# Editing a minibinder for the N-terminal domain of glutathione S-transferase

The target is the N-terminal domain of a glutathione S-transferase: MIKLYQFETCPFCAKVRNKLDEMGLEYEKIEVPKDREKRTKIKELSGQIKVPVIEDSDGTVVNDSAKIIEYLEEKYS

The starting design is an 80-residue minibinder: SKKKRKKKELIRRLIERIKRRFGEMIKRAGLSEEEAEEIFEMIDDAAEEMEEQEDEEEIEDAAEIFEKMLEKRIEERAAS

The predicted pose of the binder on its target:
Amino acid sequence: MIKLYQFETCPFCAKVRNKLDEMGLEYEKIEVPKDREKRTKIKELSGQIKVPVIEDSDGTVVNDSAKIIEYLEEKYS
Amino acid sequence: SKKKRKKKELIRRLIERIKRRFGEMIKRAGLSEEEAEEIFEMIDDAAEEMEEQEDEEEIEDAAEIFEKMLEKRIEERAAS
């Protein structure tokens, strides 16, 4: 199952959520603080603090909404 | 730099337009001052996320999605 590190009101997160829904992919939403200094999990996973970030079931980590969408299209469509 | 200045100008124009549009929508919907403040805080938060994006086309796409999210939020608040 894909894990999506995000918060609901982030426009770039919404773009990825829309893409996941469009492709019919199941995913788990994981809340990320709006305070960038508190985004320790995604910094550990991806080396950076911007949302969204995905963690795929095989351990692949992708950040940046456009790159996430490219990854999803290449792997799952 | 010129690219950084252009991005800032794009975000400024988008945010000004969003604030004008939704300011009018909030008034028409009769939302409280506290509800209005919450909406404007969401707009400022979105602007901060846009500043971290380098691709102007991605910023414009995100702005369109964000406006739809705001429309839904205001409609839900007005209906309750």

The site centers on the target's Pro11 and Phe12, a hydrophobic patch on a helix, with Phe7 and Thr9 in the preceding loop. Around it lie the target's positively charged Lys15, Lys34, Arg36, Arg39 and Lys50. The binder meets this surface with its second and third helices and the loop between them.

All structures and outcomes here are computed predictions, with no binding measured. Each variant is compared with its parent, the best design so far.

## 1. Isoleucine in place of Gln53

Isoleucine in place of the binder's Gln53 is expected to weaken binding greatly. The glutamine sits in the connecting loop and rests against the target's Phe12, while the variant has no reliable bound arrangement. A branched, nonpolar side chain may suit this loop poorly, even beside an aromatic ring. The starting design remains the parent.

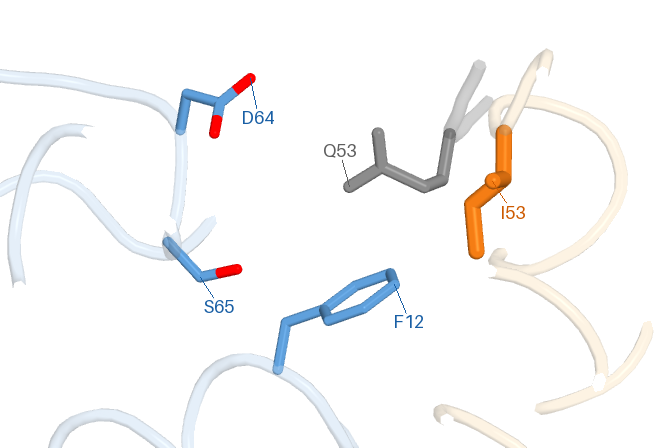
Isoleucine (orange) in place of the binder's Gln53 (gray), with the target's Phe12, Asp64 and Ser65 in blue. Throughout, dashed lines are the polar contacts of just the one model drawn; the text goes by what most predictions agree on, which may be fewer bonds.

## 2. Phenylalanine in place of Ala62

Phenylalanine in place of the binder's Ala62 is predicted to be highly unfavorable for binding. From the third helix, alanine's methyl group nestles against the target's Pro11 and Phe12. With the ring there, the binder cannot be placed with confidence, probably for lack of room. The edit is dropped.

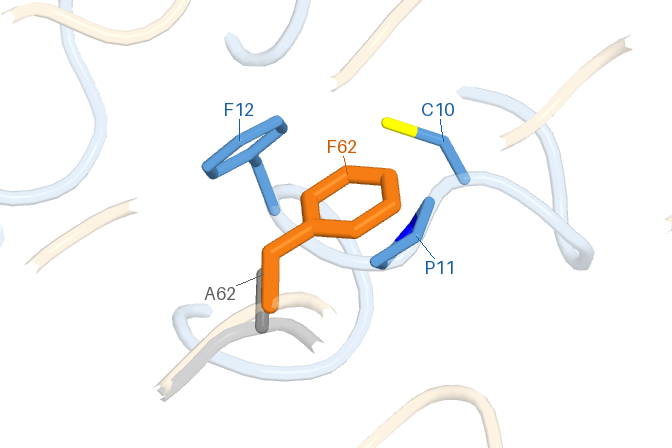
Phenylalanine in place of Ala62, laid onto the parent's pose, with the target's Cys10, Pro11 and Phe12.

## 3. Arginine in place of Lys3

With arginine in place of its Lys3, the binder is modelled to bind much as before. This first-helix position keeps its positive charge, and neither side chain has a lasting contact with the target. Lysine stays.

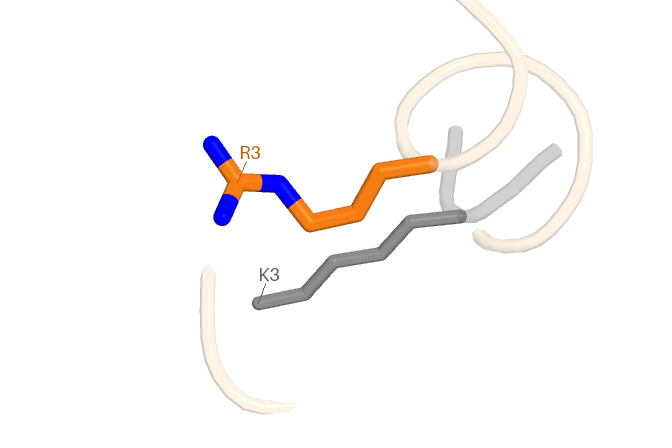
Arginine in place of Lys3, with no target residue close enough to draw.

## 4. Threonine in place of Glu60

In the variant with threonine in place of the binder's Glu60, predicted binding is essentially preserved. Although the third helix forms part of the interface, neither residue at this position steadily engages the target, which may be why the charge is dispensable. The parent is unchanged.

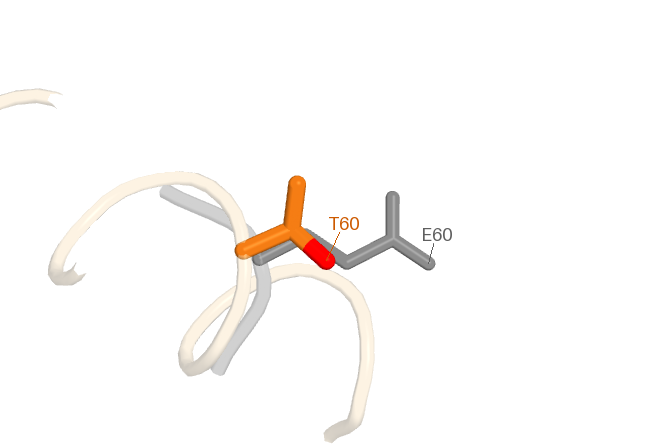
Threonine in place of Glu60, with no target residue near enough to show.

## 5. Lysine in place of Glu58

Putting lysine in place of the binder's Glu58 should, by prediction, make binding weaker. This third-helix glutamate forms a salt bridge with the target's Lys15. The new lysine leans on the target's Ala66 instead, and the binder's Asp61 loses its own bridge to Lys15. Reversing the charge seems to upset the whole pairing, and the edit is discarded.

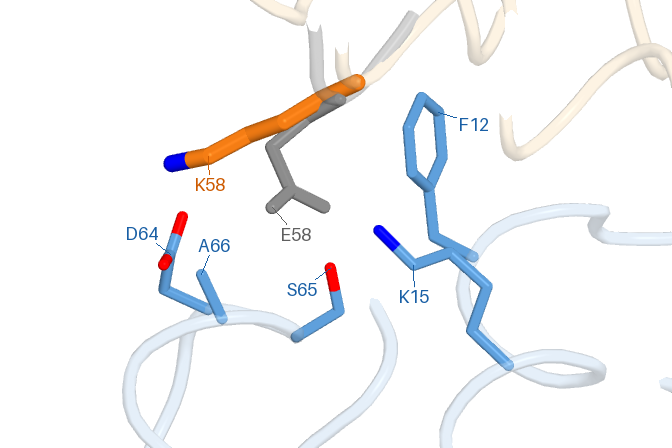
Lysine in place of Glu58, with the target's Phe12, Lys15, Asp64, Ser65 and Ala66.

## 6. Arginine in place of Phe66

Set against the parent, a binder with arginine in place of its Phe66 is far inferior in predicted binding. The third-helix phenylalanine lies against the target's Pro11, and with arginine no convincing complex emerges. Burying a charge against proline's hydrocarbon ring is likely to be costly, and the parent stands.

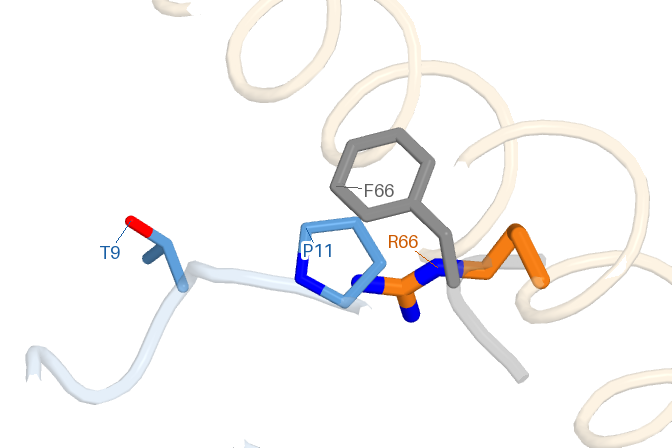
Arginine in place of Phe66, with the target's Thr9 and Pro11.

## 7. Tryptophan in place of Ala46

Tryptophan in place of the binder's Ala46 is expected to weaken binding sharply. The alanine touches the target's Pro11 from the second helix, whereas the variant's position on the target is uncertain. The helix probably passes too close to admit so large a side chain. Alanine is kept.

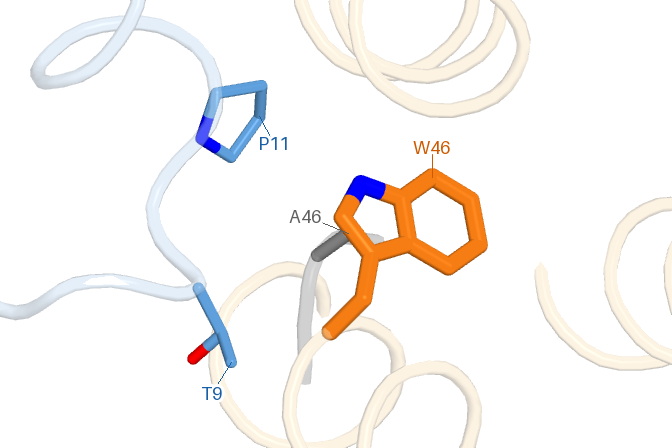
Tryptophan in place of Ala46, with the target's Thr9 and Pro11.

## 8. Histidine in place of Gln53

Histidine in place of the binder's Gln53 is predicted to be roughly neutral for binding. It keeps the loop's contact with the target's Phe12. Elsewhere, the binder's Asp45 and Met50 gain packing against the target's Lys34 and Pro11, respectively, while the binder's Glu52 and Met69 lose theirs against the target's Lys50 and Thr9.

Like glutamine, histidine is polar and unbranched next to the backbone, which may explain why it is tolerated where isoleucine is not. The parent keeps glutamine.

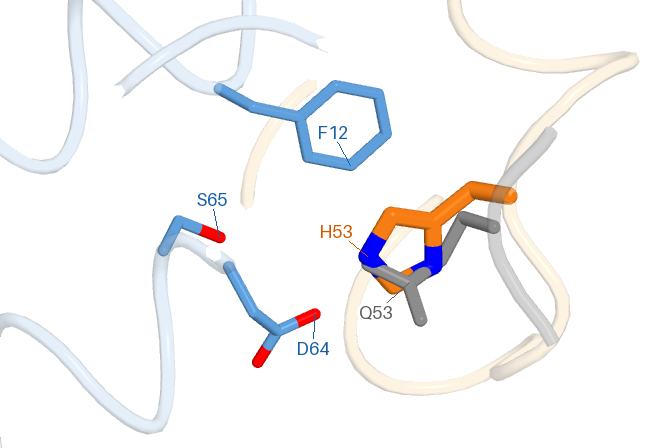
Histidine in place of Gln53, with the target's Phe12, Asp64 and Ser65.

## 9. Phenylalanine in place of Met50

With phenylalanine in place of its Met50, the binder is predicted to bind more readily. The second-helix methionine reaches only the target's Phe12, but the ring covers Pro11 too. The binder's Glu49 also comes to touch that proline, and its Glu48 gains a salt bridge with the target's Arg36.

A broad, rigid ring plausibly matches the hydrophobic patch better than a flexible chain does. This variant becomes the parent.

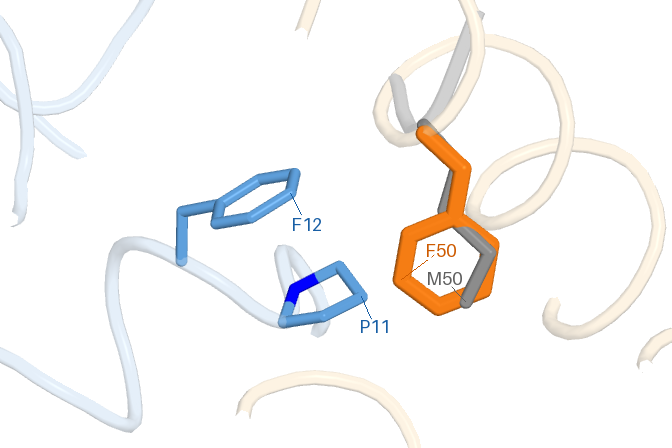
Phenylalanine in place of Met50, with the target's Pro11 and Phe12.

## 10. Aspartate in place of Glu52

In the variant with aspartate in place of the binder's Glu52, computed binding is about the same. At the end of the second helix, either acid forms a salt bridge with the target's Arg36 and meets the target's Lys50 through both packing and a backbone hydrogen bond. The shorter side chain appears to do the same job, and it is not adopted.

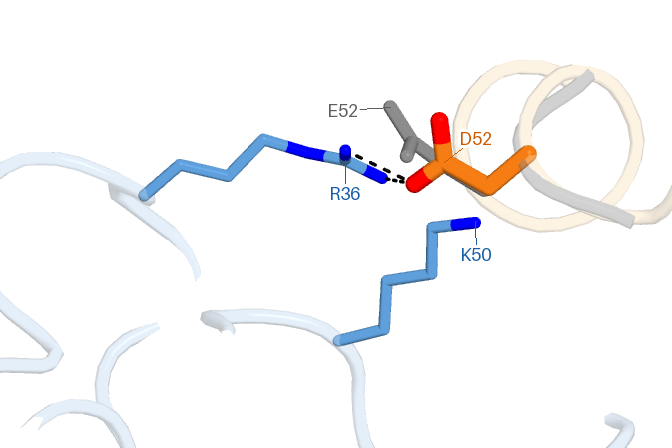
Aspartate in place of Glu52, with the target's Arg36 and Lys50.

## 11. Serine in place of Ala62

Putting serine in place of the binder's Ala62 is predicted to make binding much weaker. Serine still touches the target's Pro11 and Phe12, but salt bridges disappear from the binder's Glu52 to the target's Arg36, and from the binder's Asp61 to the target's Lys15.

A hydroxyl in this snug, nonpolar spot may disturb how the binder sits. Together with the phenylalanine result here, that suggests a need for something both small and nonpolar. Alanine stays.

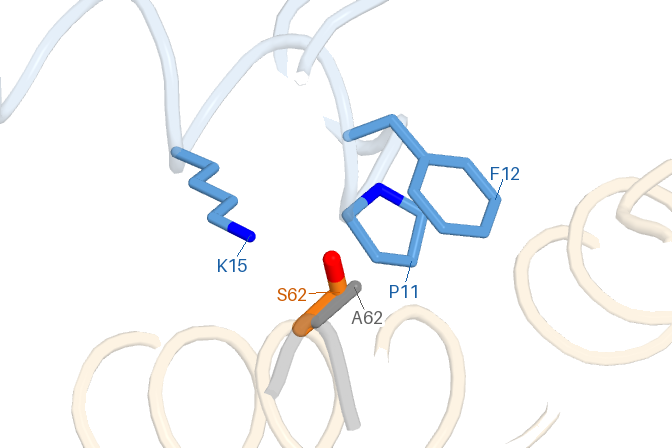
Serine in place of Ala62, with the target's Pro11, Phe12 and Lys15.

## 12. Glycine in place of Glu52

Compared with the parent, a binder with glycine in place of its Glu52 is superior in predicted binding. Glycine keeps the backbone hydrogen bond to the target's Lys50 but gives up the packing there, along with the salt bridge to the target's Arg36. The binder's Glu48 also loses its bridge to that arginine.

These contacts do not explain the gain. Perhaps glycine lets the helix end in a backbone shape that neither acid adopts easily. The edit joins Phe50 in the new parent.

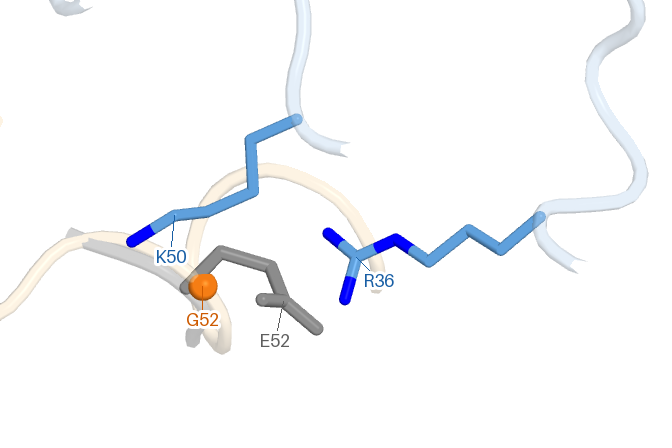
Glycine in place of Glu52, with the target's Arg36 and Lys50.

## 13. Glutamate in place of Ala29

Glutamate in place of the binder's Ala29 is expected to leave binding about as it is. Neither residue holds a contact with the target from this first-helix position, so the added charge apparently finds no partner. It is not carried forward.

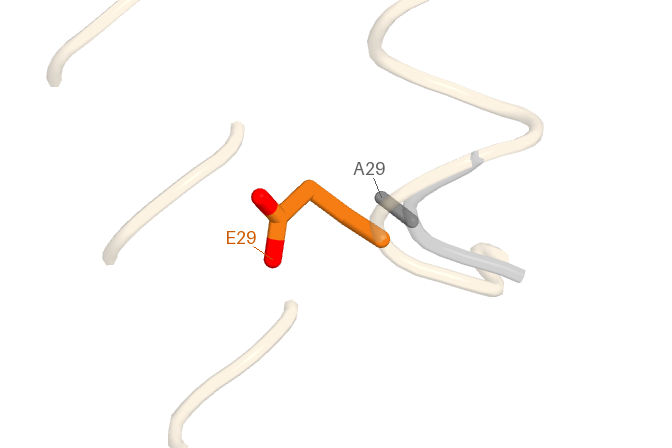
Glutamate in place of Ala29, with no target residue within drawing range.

## 14. Arginine in place of Glu71

Arginine in place of the binder's Glu71 is computed to be about neutral for binding. This third-helix position has no persistent target contact before or after the edit. Unlike the reversal at the binder's Glu58, this one has no salt bridge to the target to break. The parent stays.

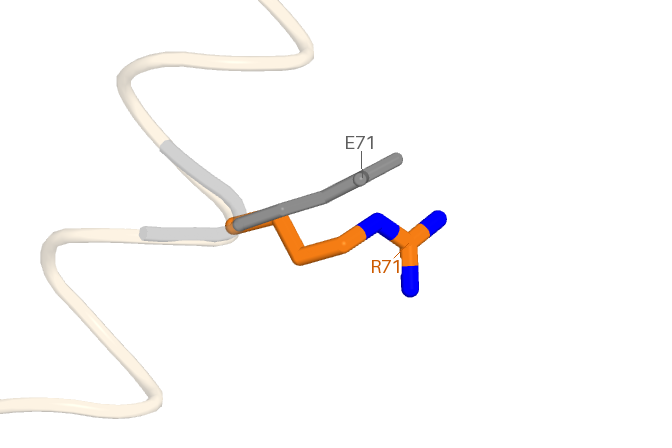
Arginine in place of Glu71, with no target residue close enough to appear.

## 15. Leucine in place of Phe66

With leucine in place of its Phe66, the binder is modelled to bind more readily. Leucine keeps the contact with the target's Pro11, and the packing around that proline shifts: the binder's Ile65 and Met69 now reach it, while its Glu49 and Ala62 no longer do. Ile65 also loses touch with the target's Ala14.

Leucine, unlike arginine, keeps the position hydrophobic, and being smaller than phenylalanine it may let the third helix settle more comfortably. The parent takes on this edit.

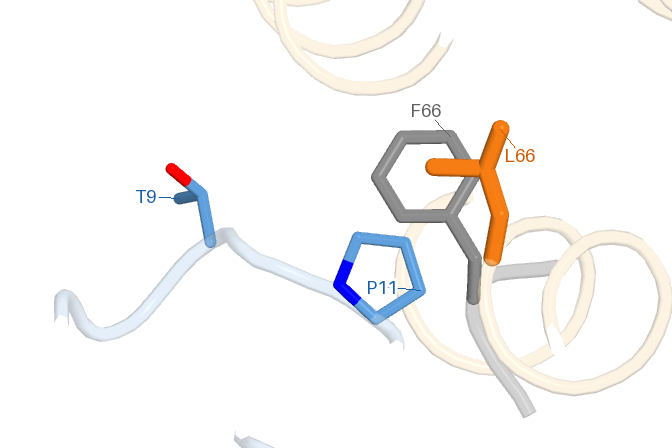
Leucine in place of Phe66, with the target's Thr9 and Pro11.

## 16. Tyrosine in place of Glu48

In the variant with tyrosine in place of the binder's Glu48, predicted binding is essentially preserved. This second-helix position keeps its backbone hydrogen bond to the target's Arg36, and tyrosine also lies against that arginine. The extra contact brings no clear benefit, so glutamate remains.

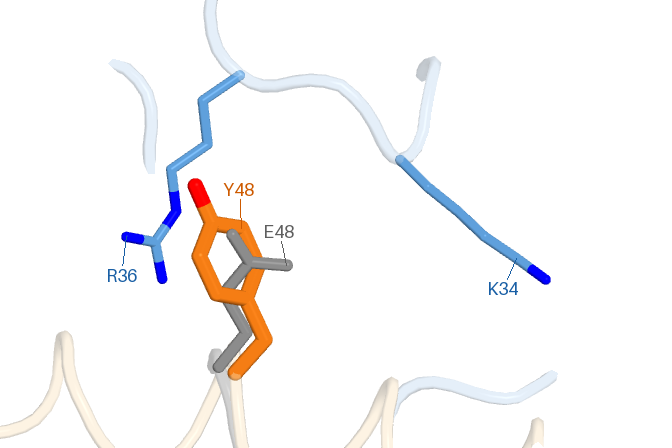
Tyrosine in place of Glu48, with the target's Lys34 and Arg36.

## 17. Arginine in place of Glu57

Putting arginine in place of the binder's Glu57 is expected to make little difference to binding. Although it neighbors Glu58 on the third helix, neither side chain here consistently reaches the target. Charge seems to matter mainly where it has a direct partner. The edit is left behind.

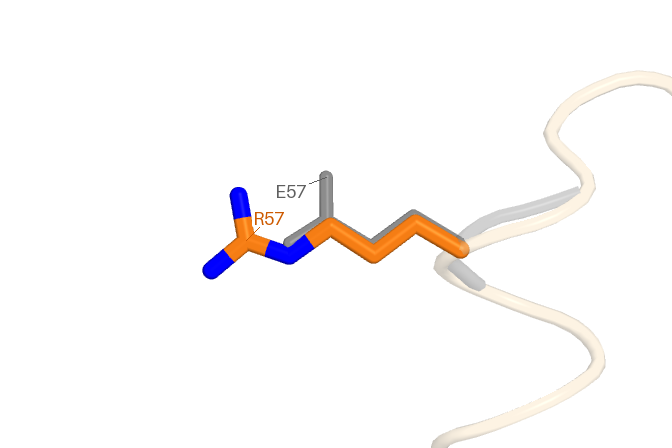
Arginine in place of Glu57, with no target residue near enough to draw.

## 18. Glutamine in place of Glu49

Set beside the parent, a binder with glutamine in place of its Glu49 is inferior in predicted binding. Both residues press against the target's Phe7 and Phe12 from the second helix, but only glutamate forms salt bridges with the target's Arg36 and Arg39. The backbone hydrogen bond between the binder's Glu48 and the target's Arg36 goes too. Since the side chains are so alike in shape, the missing charge is the likely cause. Glutamate is retained.

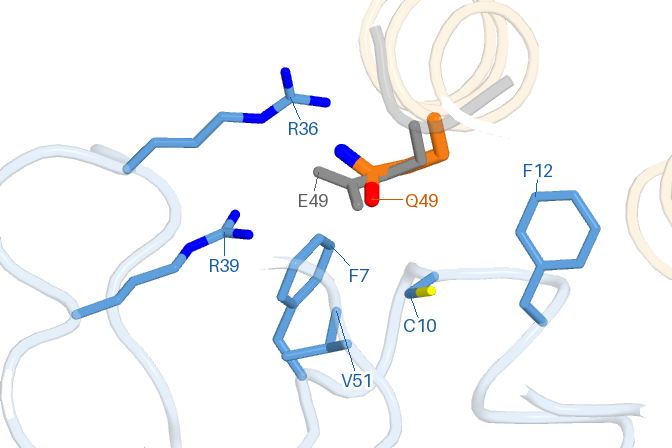
Glutamine in place of Glu49, with the target's Phe7, Cys10, Phe12, Arg36, Arg39 and Val51.

## What this target wants from a binder

The best design overall carries phenylalanine in place of Met50, glycine in place of Glu52 and leucine in place of Phe66. Its predicted binding is far better than the starting design's, and its interface is modelled with confidence.

Its sequence is: SKKKRKKKELIRRLIERIKRRFGEMIKRAGLSEEEAEEIFEMIDDAAEEFEGQEDEEEIEDAAEILEKMLEKRIEERAAS

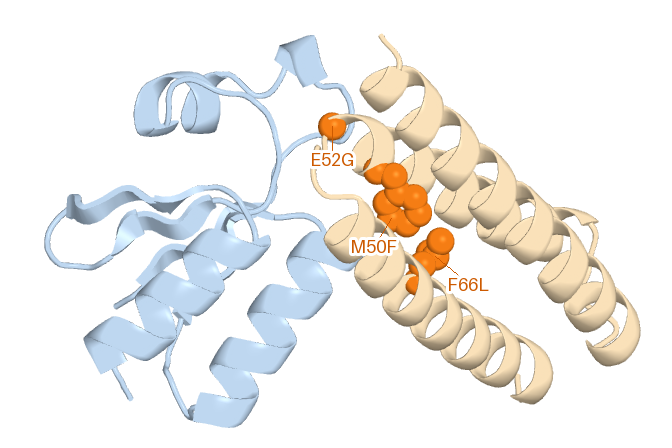
The final complex, with the target in pale blue, the binder in pale orange and its edited positions 50, 52 and 66 as orange spheres.

The predictions favor a closely fitted hydrophobic cover for the target's Pro11 and Phe12. On the binder, that means an aromatic ring at position 50, leucine at 66 and small, nonpolar alanines at 46 and 62, with Met42, Ile65 and Met69 packing nearby.

Around this core, they favor acids that face the target's positive charges: the binder's Glu49 for the target's Arg36 and Arg39, and the binder's Glu58 for the target's Lys15. The binder's Asp45 and Asp61 form salt bridges too, though no variant tests them directly. Where the second helix turns into the loop, the preference is for glycine at 52 and a polar glutamine or histidine at 53.

The predictions argue against bulk at binder positions 46 and 62, a hydroxyl at 62, isoleucine at 53, positive charge at 58 or 66, and loss of the charge at 49. The edits at positions without steady target contact change predicted binding very little.